# Designing a minibinder against a Verrucomicrobiota SH3 domain protein

Our target is an SH3 domain-containing protein from Verrucomicrobiota, and the sequence here may be just one domain of it. The site is built mostly from strands and loops, with a mixture of aromatic, acidic and basic side chains. Against it we have a helical minibinder of 94 residues.

The target sequence: MKNRRYTANSDYTVVDRSPLQLVPGDVVTLGPEDQSWPGWVWVTSADRRGSYVPAEVIEARGEEGTAVVRQAFSARDLSVTRGESVEALREVRGWLWCRNAAGEEGWLPEFVLGAG

The starting binder: NEEEEEEEKLEKQDRLVHQFERKVAVFFHTMLKAREADEEEKEEYIEEAEEQLEELEELLEEYLEEELDEDIYYELLEIYEDLVEEFEEFVEEN

The predicted pose of the binder on its target:
């Protein structure tokens, strides 16, 4: 995908300052799917930190509600103010991984950016 | 024991914060739709946005009940109050 620039339609404010980082082989506990974004599922790491992740990042392990991480994933979101310009680098199930002018990277919902 | 209880609180905190952040995003999307809608659809989106504000308030109440990080609570509350103000301004204009 070629990178695209967007102007934020609304604010999006990150509160979680210690976002989950996952690497292949990590074992996580599964929670519910995000009601607003199909295909994002709650996981809890071994150190009891949690985030929503795309379903393709994990592979379920039998009956006990655990999964193994199959791809590196960062749960970092990116804060934006209305009118701010960001570069979208990739898209996953209604969210864009973006970079701002300061070089910070993280997830933003597509509709915050008018992408779709 | 105390350590297990604190770990459970951290897990709950992460869940509530993420649920709150996502509901805020949904609220902004609903307001964007309301801005572009005709009069009949606009009223429906306004009702939807109001319900979303109620859900955000419920998340704040749950957060307080769990005795979680107080600084985070005030950040969430400030966000909520800004959303209410934006909602009220929109309704007043329409």
């Amino acid at each position: 995908m070629k990178n695209r620039r967007y102007t934020a339609n609304s604010d999006y404010t990150v509160v979680d300052r210690s976002p989950l980082q996952l690497v292949p082989g990590d074992v996580v506990t599964l929670g519910p799917e995000d009601q607003s974004w199909p295909g994002w599922v709650w996981v809890t790491s071994a150190d009891r930190r949690g985030s929503y992740v795309p379903a393709e990042v994990i592979e379920a392990r039998g009956e006990e509600g655990t999964a193994v991480v199959r791809q590196a994933f960062s749960a970092r979101d990116l804060s934006v103010t209305r009118g701010e310009s960001v570069e979208a680098l990739r898209e996953v199930r209604g969210w864009l991984w973006c970079r701002n002018a300061a070089g910070e990277e993280g997830w933003l919902p597509e509709f915050v950016l008018g992408a779709g | 024991n105390e350590e297990e209880e604190e770990e459970e609180k951290l897990e709950k905190q992460d869940r509530l914060v993420h649920q709150f952040e996502r509901k805020v995003a949904v609220f902004f999307h609903t307001m964007l739709k309301a801005r572009e809608a005709d009069e009949e659809e606009k009223e429906e989106y306004i009702e939807e946005a109001e319900e979303q504000l109620e859900e955000l308030e419920e998340l704040l109440e749950e957060y307080l009940e769990e005795e979680l990080d107080e600084d985070i609570y005030y950040e969430l509350l400030e966000i909520y109050e800004d959303l209410v103000e934006e909602f009220e301004e929109f309704v007043e204009e329409n």

Every structure and every verdict on binding here comes from computation, and none from experiment.

The binder lays helix 1 across the site, from the target's R48 at one end, past W42, Y52 and W37, to F111 at the other. Helix 3 runs alongside and meets the target's loop around V15. Edits are always in the binder, and each design is compared with the incumbent, the best design so far. At first, that is the starting binder.

## The aromatic patch and its surroundings

We begin in the middle of helix 1 with R22→H. This variant is predicted to be a worse binder than the incumbent. The arginine lies against the target's W37, Y52 and W95 and forms a salt bridge with its D34. Histidine keeps those neighbours and adds the target's W40, but offers D34 only a hydrogen bond. Losing the charge pairing is a likely cost, and we keep arginine.

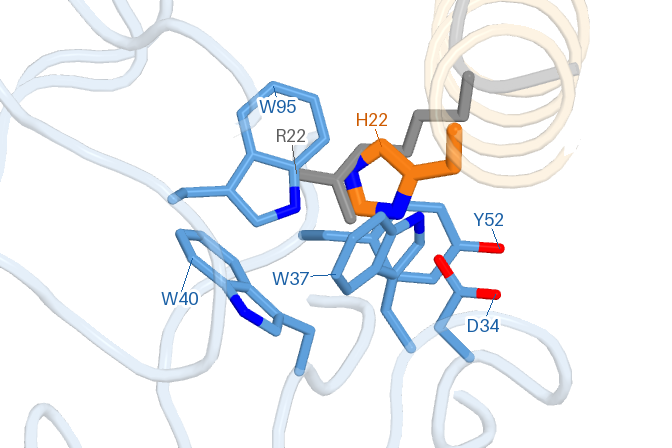
R22→H beside the target's D34, W37, W40, Y52 and W95, with the old side chain gray, the new one orange and target residues blue. In every panel, a dashed line is a polar contact in that particular model; the text follows the consensus of the predictions, so the two can differ.

Earlier in the same helix, E11→Q gives a predicted loss of affinity. The glutamate makes a hydrogen bond to the target's T44 and a salt bridge to its R48. Glutamine, nearly the same shape but neutral, touches both and makes neither bond. The binder's E7 pairs with R48 instead, apparently without making up the difference.

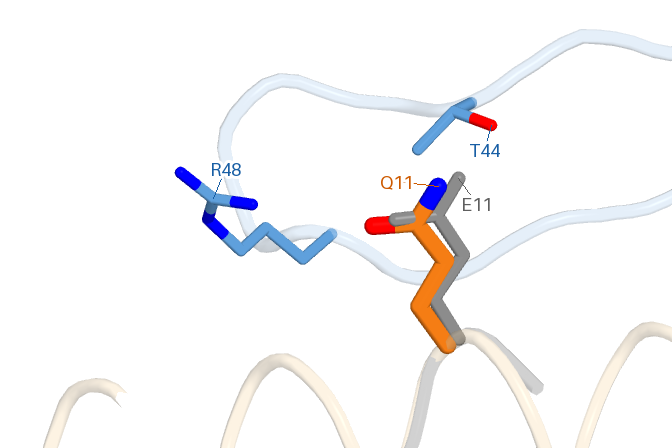
E11→Q with the target's T44 and R48.

Now to helix 3. Engineered into the incumbent, I79→V is expected to preserve binding. Isoleucine rests on the target's T13, whereas valine, one carbon smaller, only grazes it. That contact seems to contribute little. A tie does not replace the incumbent, so isoleucine stays.

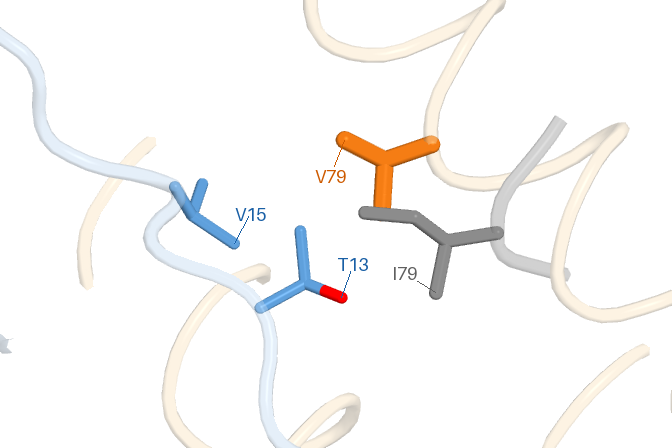
I79→V with the target's T13 and V15.

Back on helix 1, the model says R22→F probably lowers affinity. Phenylalanine sits among the target's W37, W40, Y52 and W95 and reaches S36, but the link to D34 is gone. You might expect a ring to suit so aromatic a patch. Arginine, though, can lie against rings and pair with an acid at the same time.

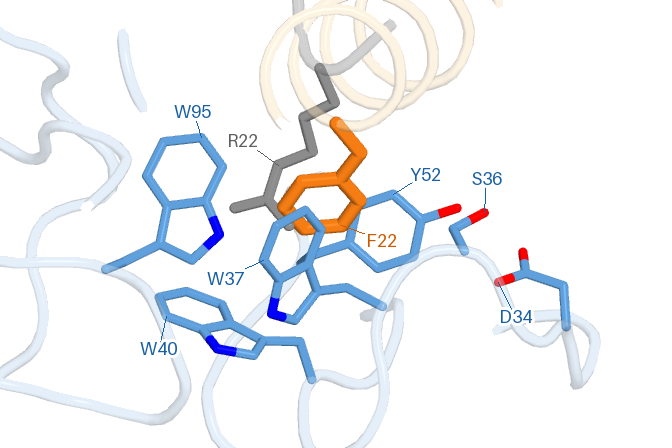
R22→F with the target's D34, S36, W37, W40, Y52 and W95.

R22→W makes predicted binding far weaker. Tryptophan touches the target's W37, W40 and W95 but gives up both D34 and Y52. Further along the helix, the binder's E11 loses its salt bridge to the target's R48, while E7 gains one. Perhaps the bulky ring disturbs how the helix sits, on top of removing the charge.

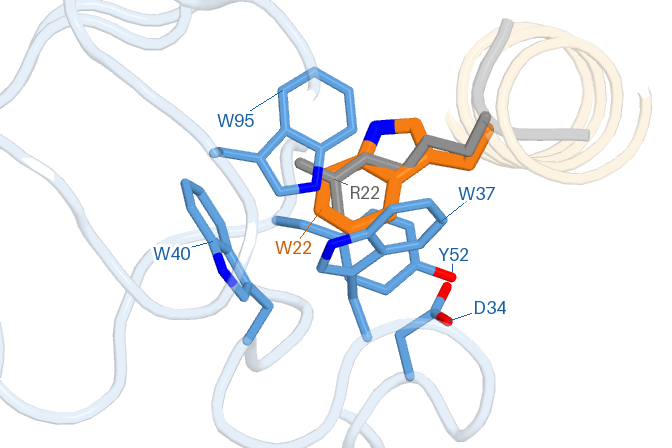
R22→W with the target's D34, W37, W40, Y52 and W95.

Q19→G, when placed in the incumbent, leaves modelled binding where it was. The glutamine only brushes the target's Y52, and glycine makes no lasting contact. Glycine generally destabilizes helices, but no penalty shows here, and this side chain seems dispensable to the interface.

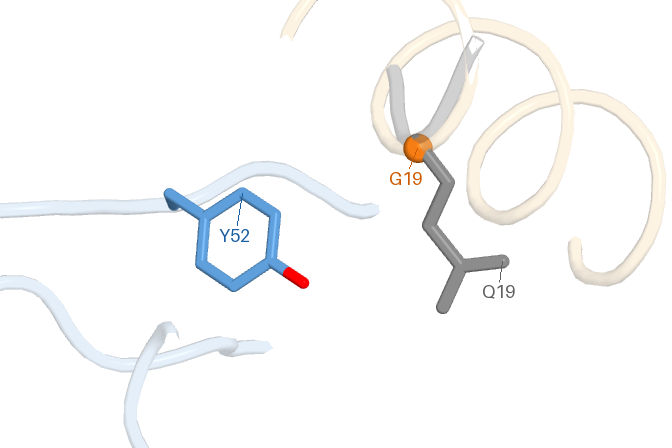
Q19→G with the target's Y52.

The next design pairs R22→Y/F28→E, and is predicted to be a worse binder than the incumbent. The binder settles into a different position. Tyrosine touches the target's W37, W95, P109 and F111, abandoning D34 and Y52. Glutamate loses the hold that phenylalanine had on the target's S10 and D11. The result fits the other replacements of R22, but we cannot divide the blame between these edits.

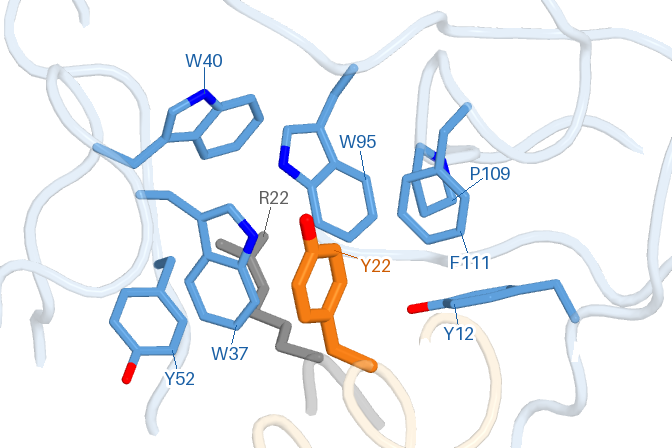
The R22→Y edit with the target's Y12, W37, W40, Y52, W95, P109 and F111.

## Around the target's V15 and W42

On helix 3, L76→M gives predicted affinity on a par with the incumbent's. Leucine and methionine both lean on the target's V15. They are hydrophobic and similar in size, and either appears to cover that valine adequately.

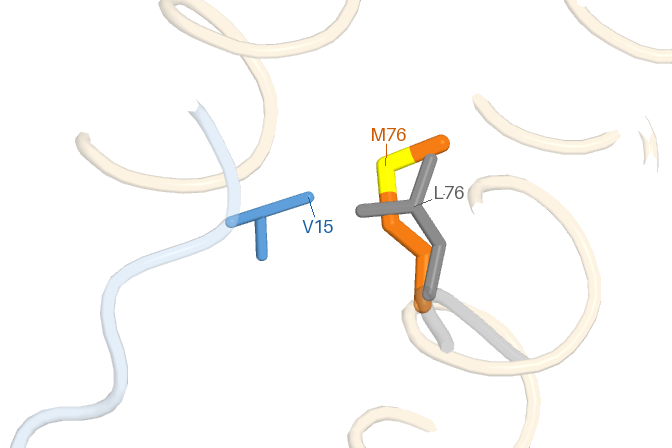
L76→M with the target's V15.

Introduced into the incumbent, R15→E is predicted to preserve binding. The binder's arginine lies against the target's W42, and so does the glutamate. Since reversing the charge makes no clear difference, the contact may rely on the carbon stretch that both side chains share.

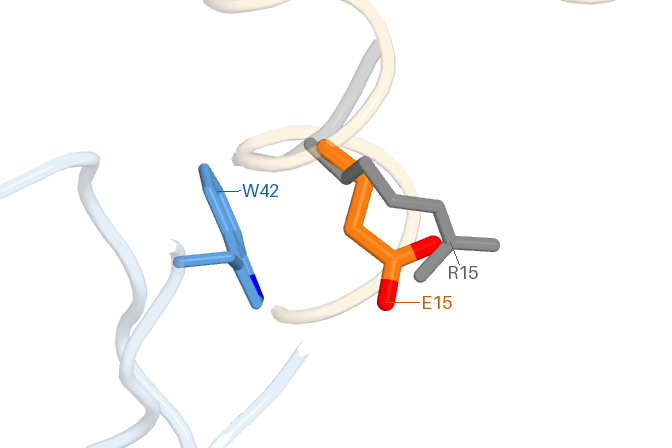
R15→E with the target's W42.

Per the model, H18→F probably lowers affinity. Histidine touches the target's W42, S51 and Y52 and hydrogen-bonds to its D16. Phenylalanine keeps the first three but cannot make that bond. It also reaches the target's R17, whose salt bridge passes from the binder's E75 to E21. A purely nonpolar ring may be ill suited beside the acid, or the rearrangement may be the cost. The starting binder remains our incumbent.

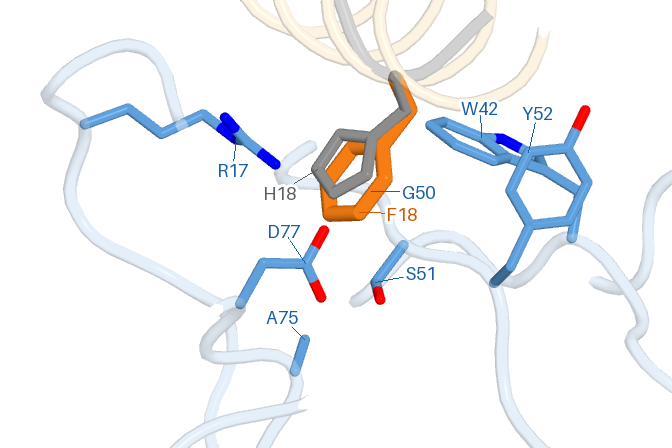
H18→F with target residues including R17, W42, S51, Y52 and D77.

## Along the length of helix 1

At the far end of the helix, R35→E makes predicted binding stronger. The arginine sits near the target's R82, positive beside positive. Glutamate forms no persistent contact in this design, so the gain most plausibly comes from relieving that repulsion. We carry E35 forward in a new incumbent.

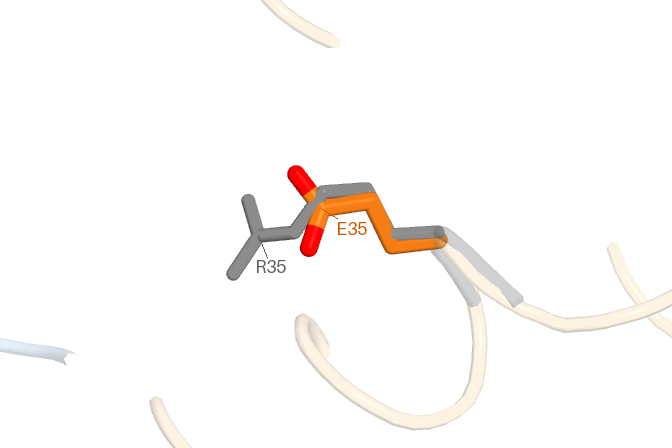
R35→E, with no target residue close enough to be drawn.

E21→N, placed in that incumbent, shifts predicted binding favorably. The glutamate hydrogen-bonds to the backbone of the target's V15 and D16, but brings its negative charge near the target's D77. Neutral asparagine keeps the bond to V15 and settles against the target's V14.

The neighbours adjust too. The binder's V24 meets the target's V14, and its F28 meets the target's Y12 and F111. The binder's H18 loses its hydrogen bond to the target's D16, so that bond is evidently not essential. Less repulsion and a closer fit may both help, and N21 joins the incumbent.

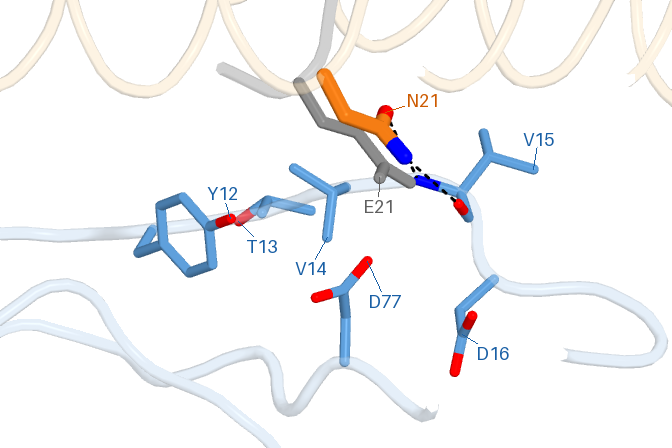
E21→N with the target's Y12, T13, V14, V15, D16 and D77.

We meet R15→E again, on this new background, and the variant is predicted to be as good a binder as the incumbent. Contact with the target's W42 survives, although a backbone hydrogen bond between the binder's E11 and the target's R48 goes. Once more, the charge at this position seems to matter little.

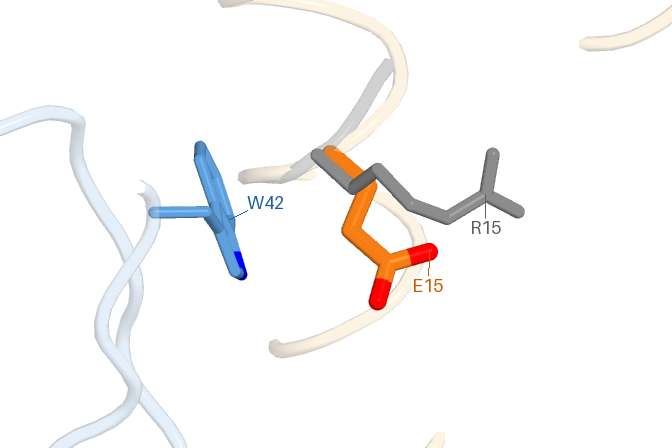
R15→E in the updated binder, with the target's W42.

F28→W comes out level with the incumbent in predicted affinity. Phenylalanine now touches the target's D11, Y12 and F111. Tryptophan keeps D11 and F111 but lets go of Y12, while the binder's A25 reaches F111. The larger ring fits without any apparent benefit.

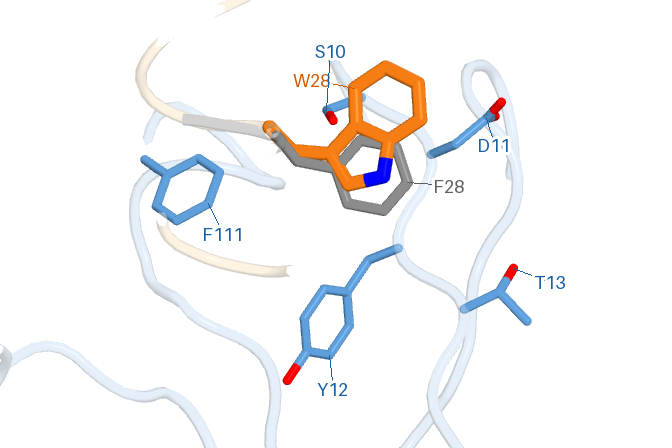
F28→W with the target's S10, D11, Y12, T13 and F111.

Engineered into the incumbent, E7→L/F28→V is predicted to tighten binding. Leucine lies against the target's R48, as the glutamate did, and the binder's E4 now forms a salt bridge with that arginine. Valine retains only the target's F111, leaving its Y12 to the binder's V24. The binder's E86 is also no longer close to the target's D11, which separates two negative charges.

A smaller side chain at 28 may let the helices sit more comfortably, but neither edit is tested alone, so the credit belongs to the pair. Both go into the incumbent.

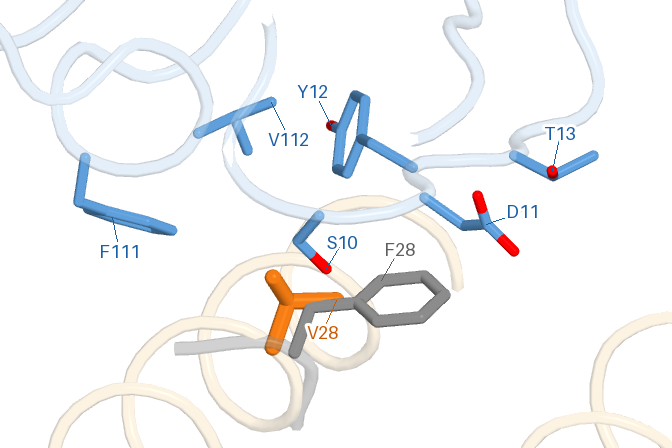
The F28→V edit with the target's S10, D11, Y12, T13, F111 and V112.

## The early turns of helix 1

Per the model, L10→M probably does not alter affinity. Leucine makes only glancing contact with the target's R48, while the more flexible methionine reaches its R49. That added touch seems too peripheral to matter.

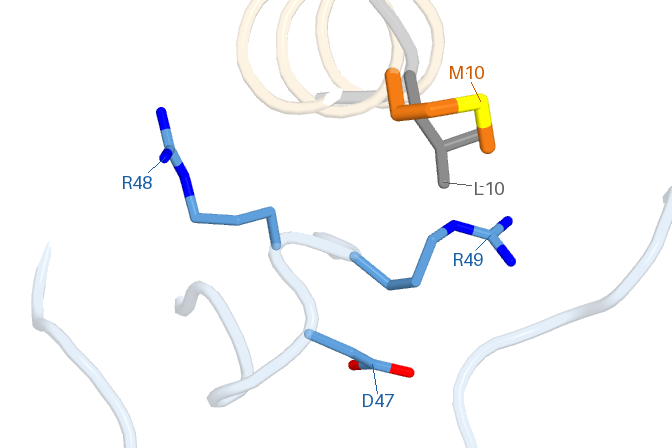
L10→M with the target's D47, R48 and R49.

L10→R makes predicted binding no different. The new arginine hydrogen-bonds to the backbone of the target's D47 and lies along its R48 and R49. It also puts a positive charge beside R49, so the extra contacts and the repulsion may cancel.

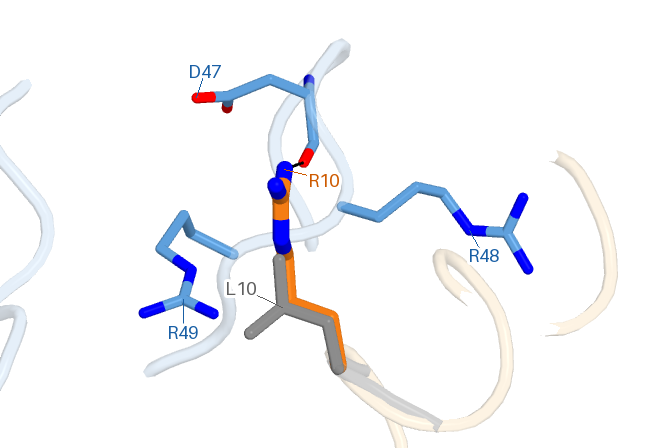
L10→R with the target's D47, R48 and R49.

H18→K/H29→Q, when placed in the incumbent, leaves expected binding where it was. Lysine keeps the target's W42 and S51 and loses Y52, while forming salt bridges with its D16 and D77 and a hydrogen bond to the backbone of its A75. Glutamine touches the target's F111, as histidine did. The new bonds bring no net gain, perhaps because charged groups must shed water to form them, though one edit could also be masking the other.

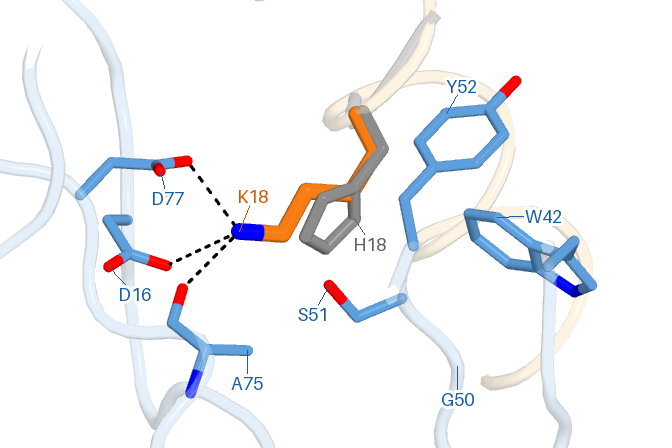
The H18→K edit with target residues including D16, W42, S51, Y52, A75 and D77.

The L10→R/R15→M variant is predicted to bind as well as the incumbent. The new arginine again bonds to the backbone of the target's D47 and lies against R48 and the like-charged R49. Methionine takes over the contact with the target's W42, consistent with a position that accepts varied side chains. Neither edit is kept.

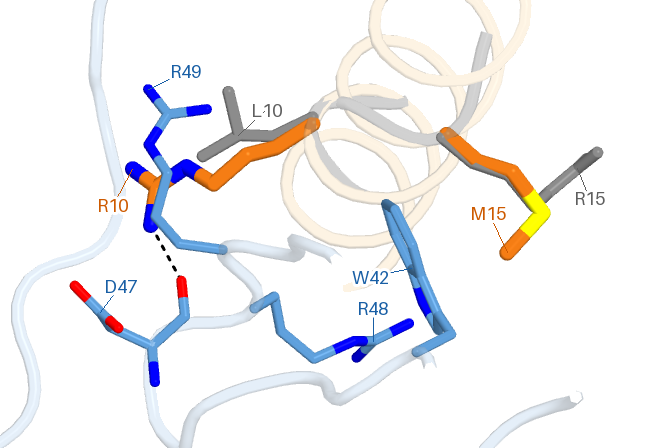
L10→R/R15→M with the target's W42, D47, R48 and R49.

## What this target wants

The best design overall carries E7→L/E21→N/F28→V/R35→E. It is predicted to bind far better than the starting binder, and its interface is modelled with confidence. In this structure, the binder's E35 does form a salt bridge with the target's R82.

The final binder: NEEEEELEKLEKQDRLVHQFNRKVAVFVHTMLKAEEADEEEKEEYIEEAEEQLEELEELLEEYLEEELDEDIYYELLEIYEDLVEEFEEFVEEN

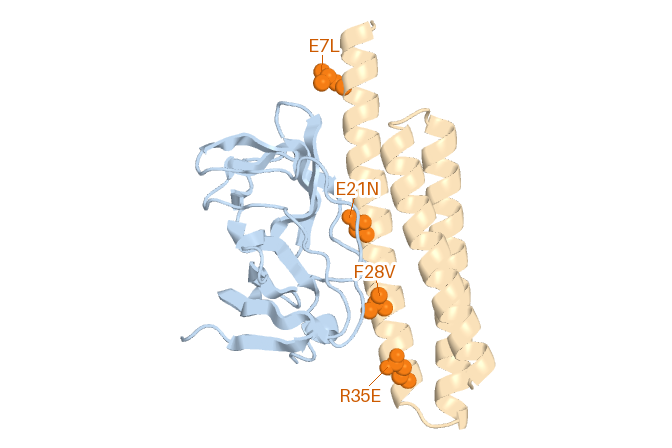
The final complex, with the target pale blue, the binder pale orange and the side chains that differ from the start shown as orange spheres.

The predictions favor a helix anchored by well-matched charges. Binder position 22 wants arginine, which pairs with the target's D34 while lying against W37, Y52 and W95. Position 11 wants glutamate facing the target's R48. The binder's D14 and E75 also pair with the target's R49 and R17, respectively, though neither is tested by an edit.

At binder position 18, the predictions favor histidine over phenylalanine, with lysine tolerated alongside Q29. They prefer a neutral hydrogen-bonding asparagine at 21, glutamate at 35, and leucine at 7 together with valine at 28. Positions 10, 15, 19, 76 and 79 accept the replacements tried with little predicted change.

What the predictions disfavor is a ring in place of the binder's R22, especially tryptophan, or a neutral amide in place of its E11. They also argue against a negative charge near the target's D77 or a positive one near its R82. On this surface, removing a mismatched charge looks more rewarding than simply adding contacts.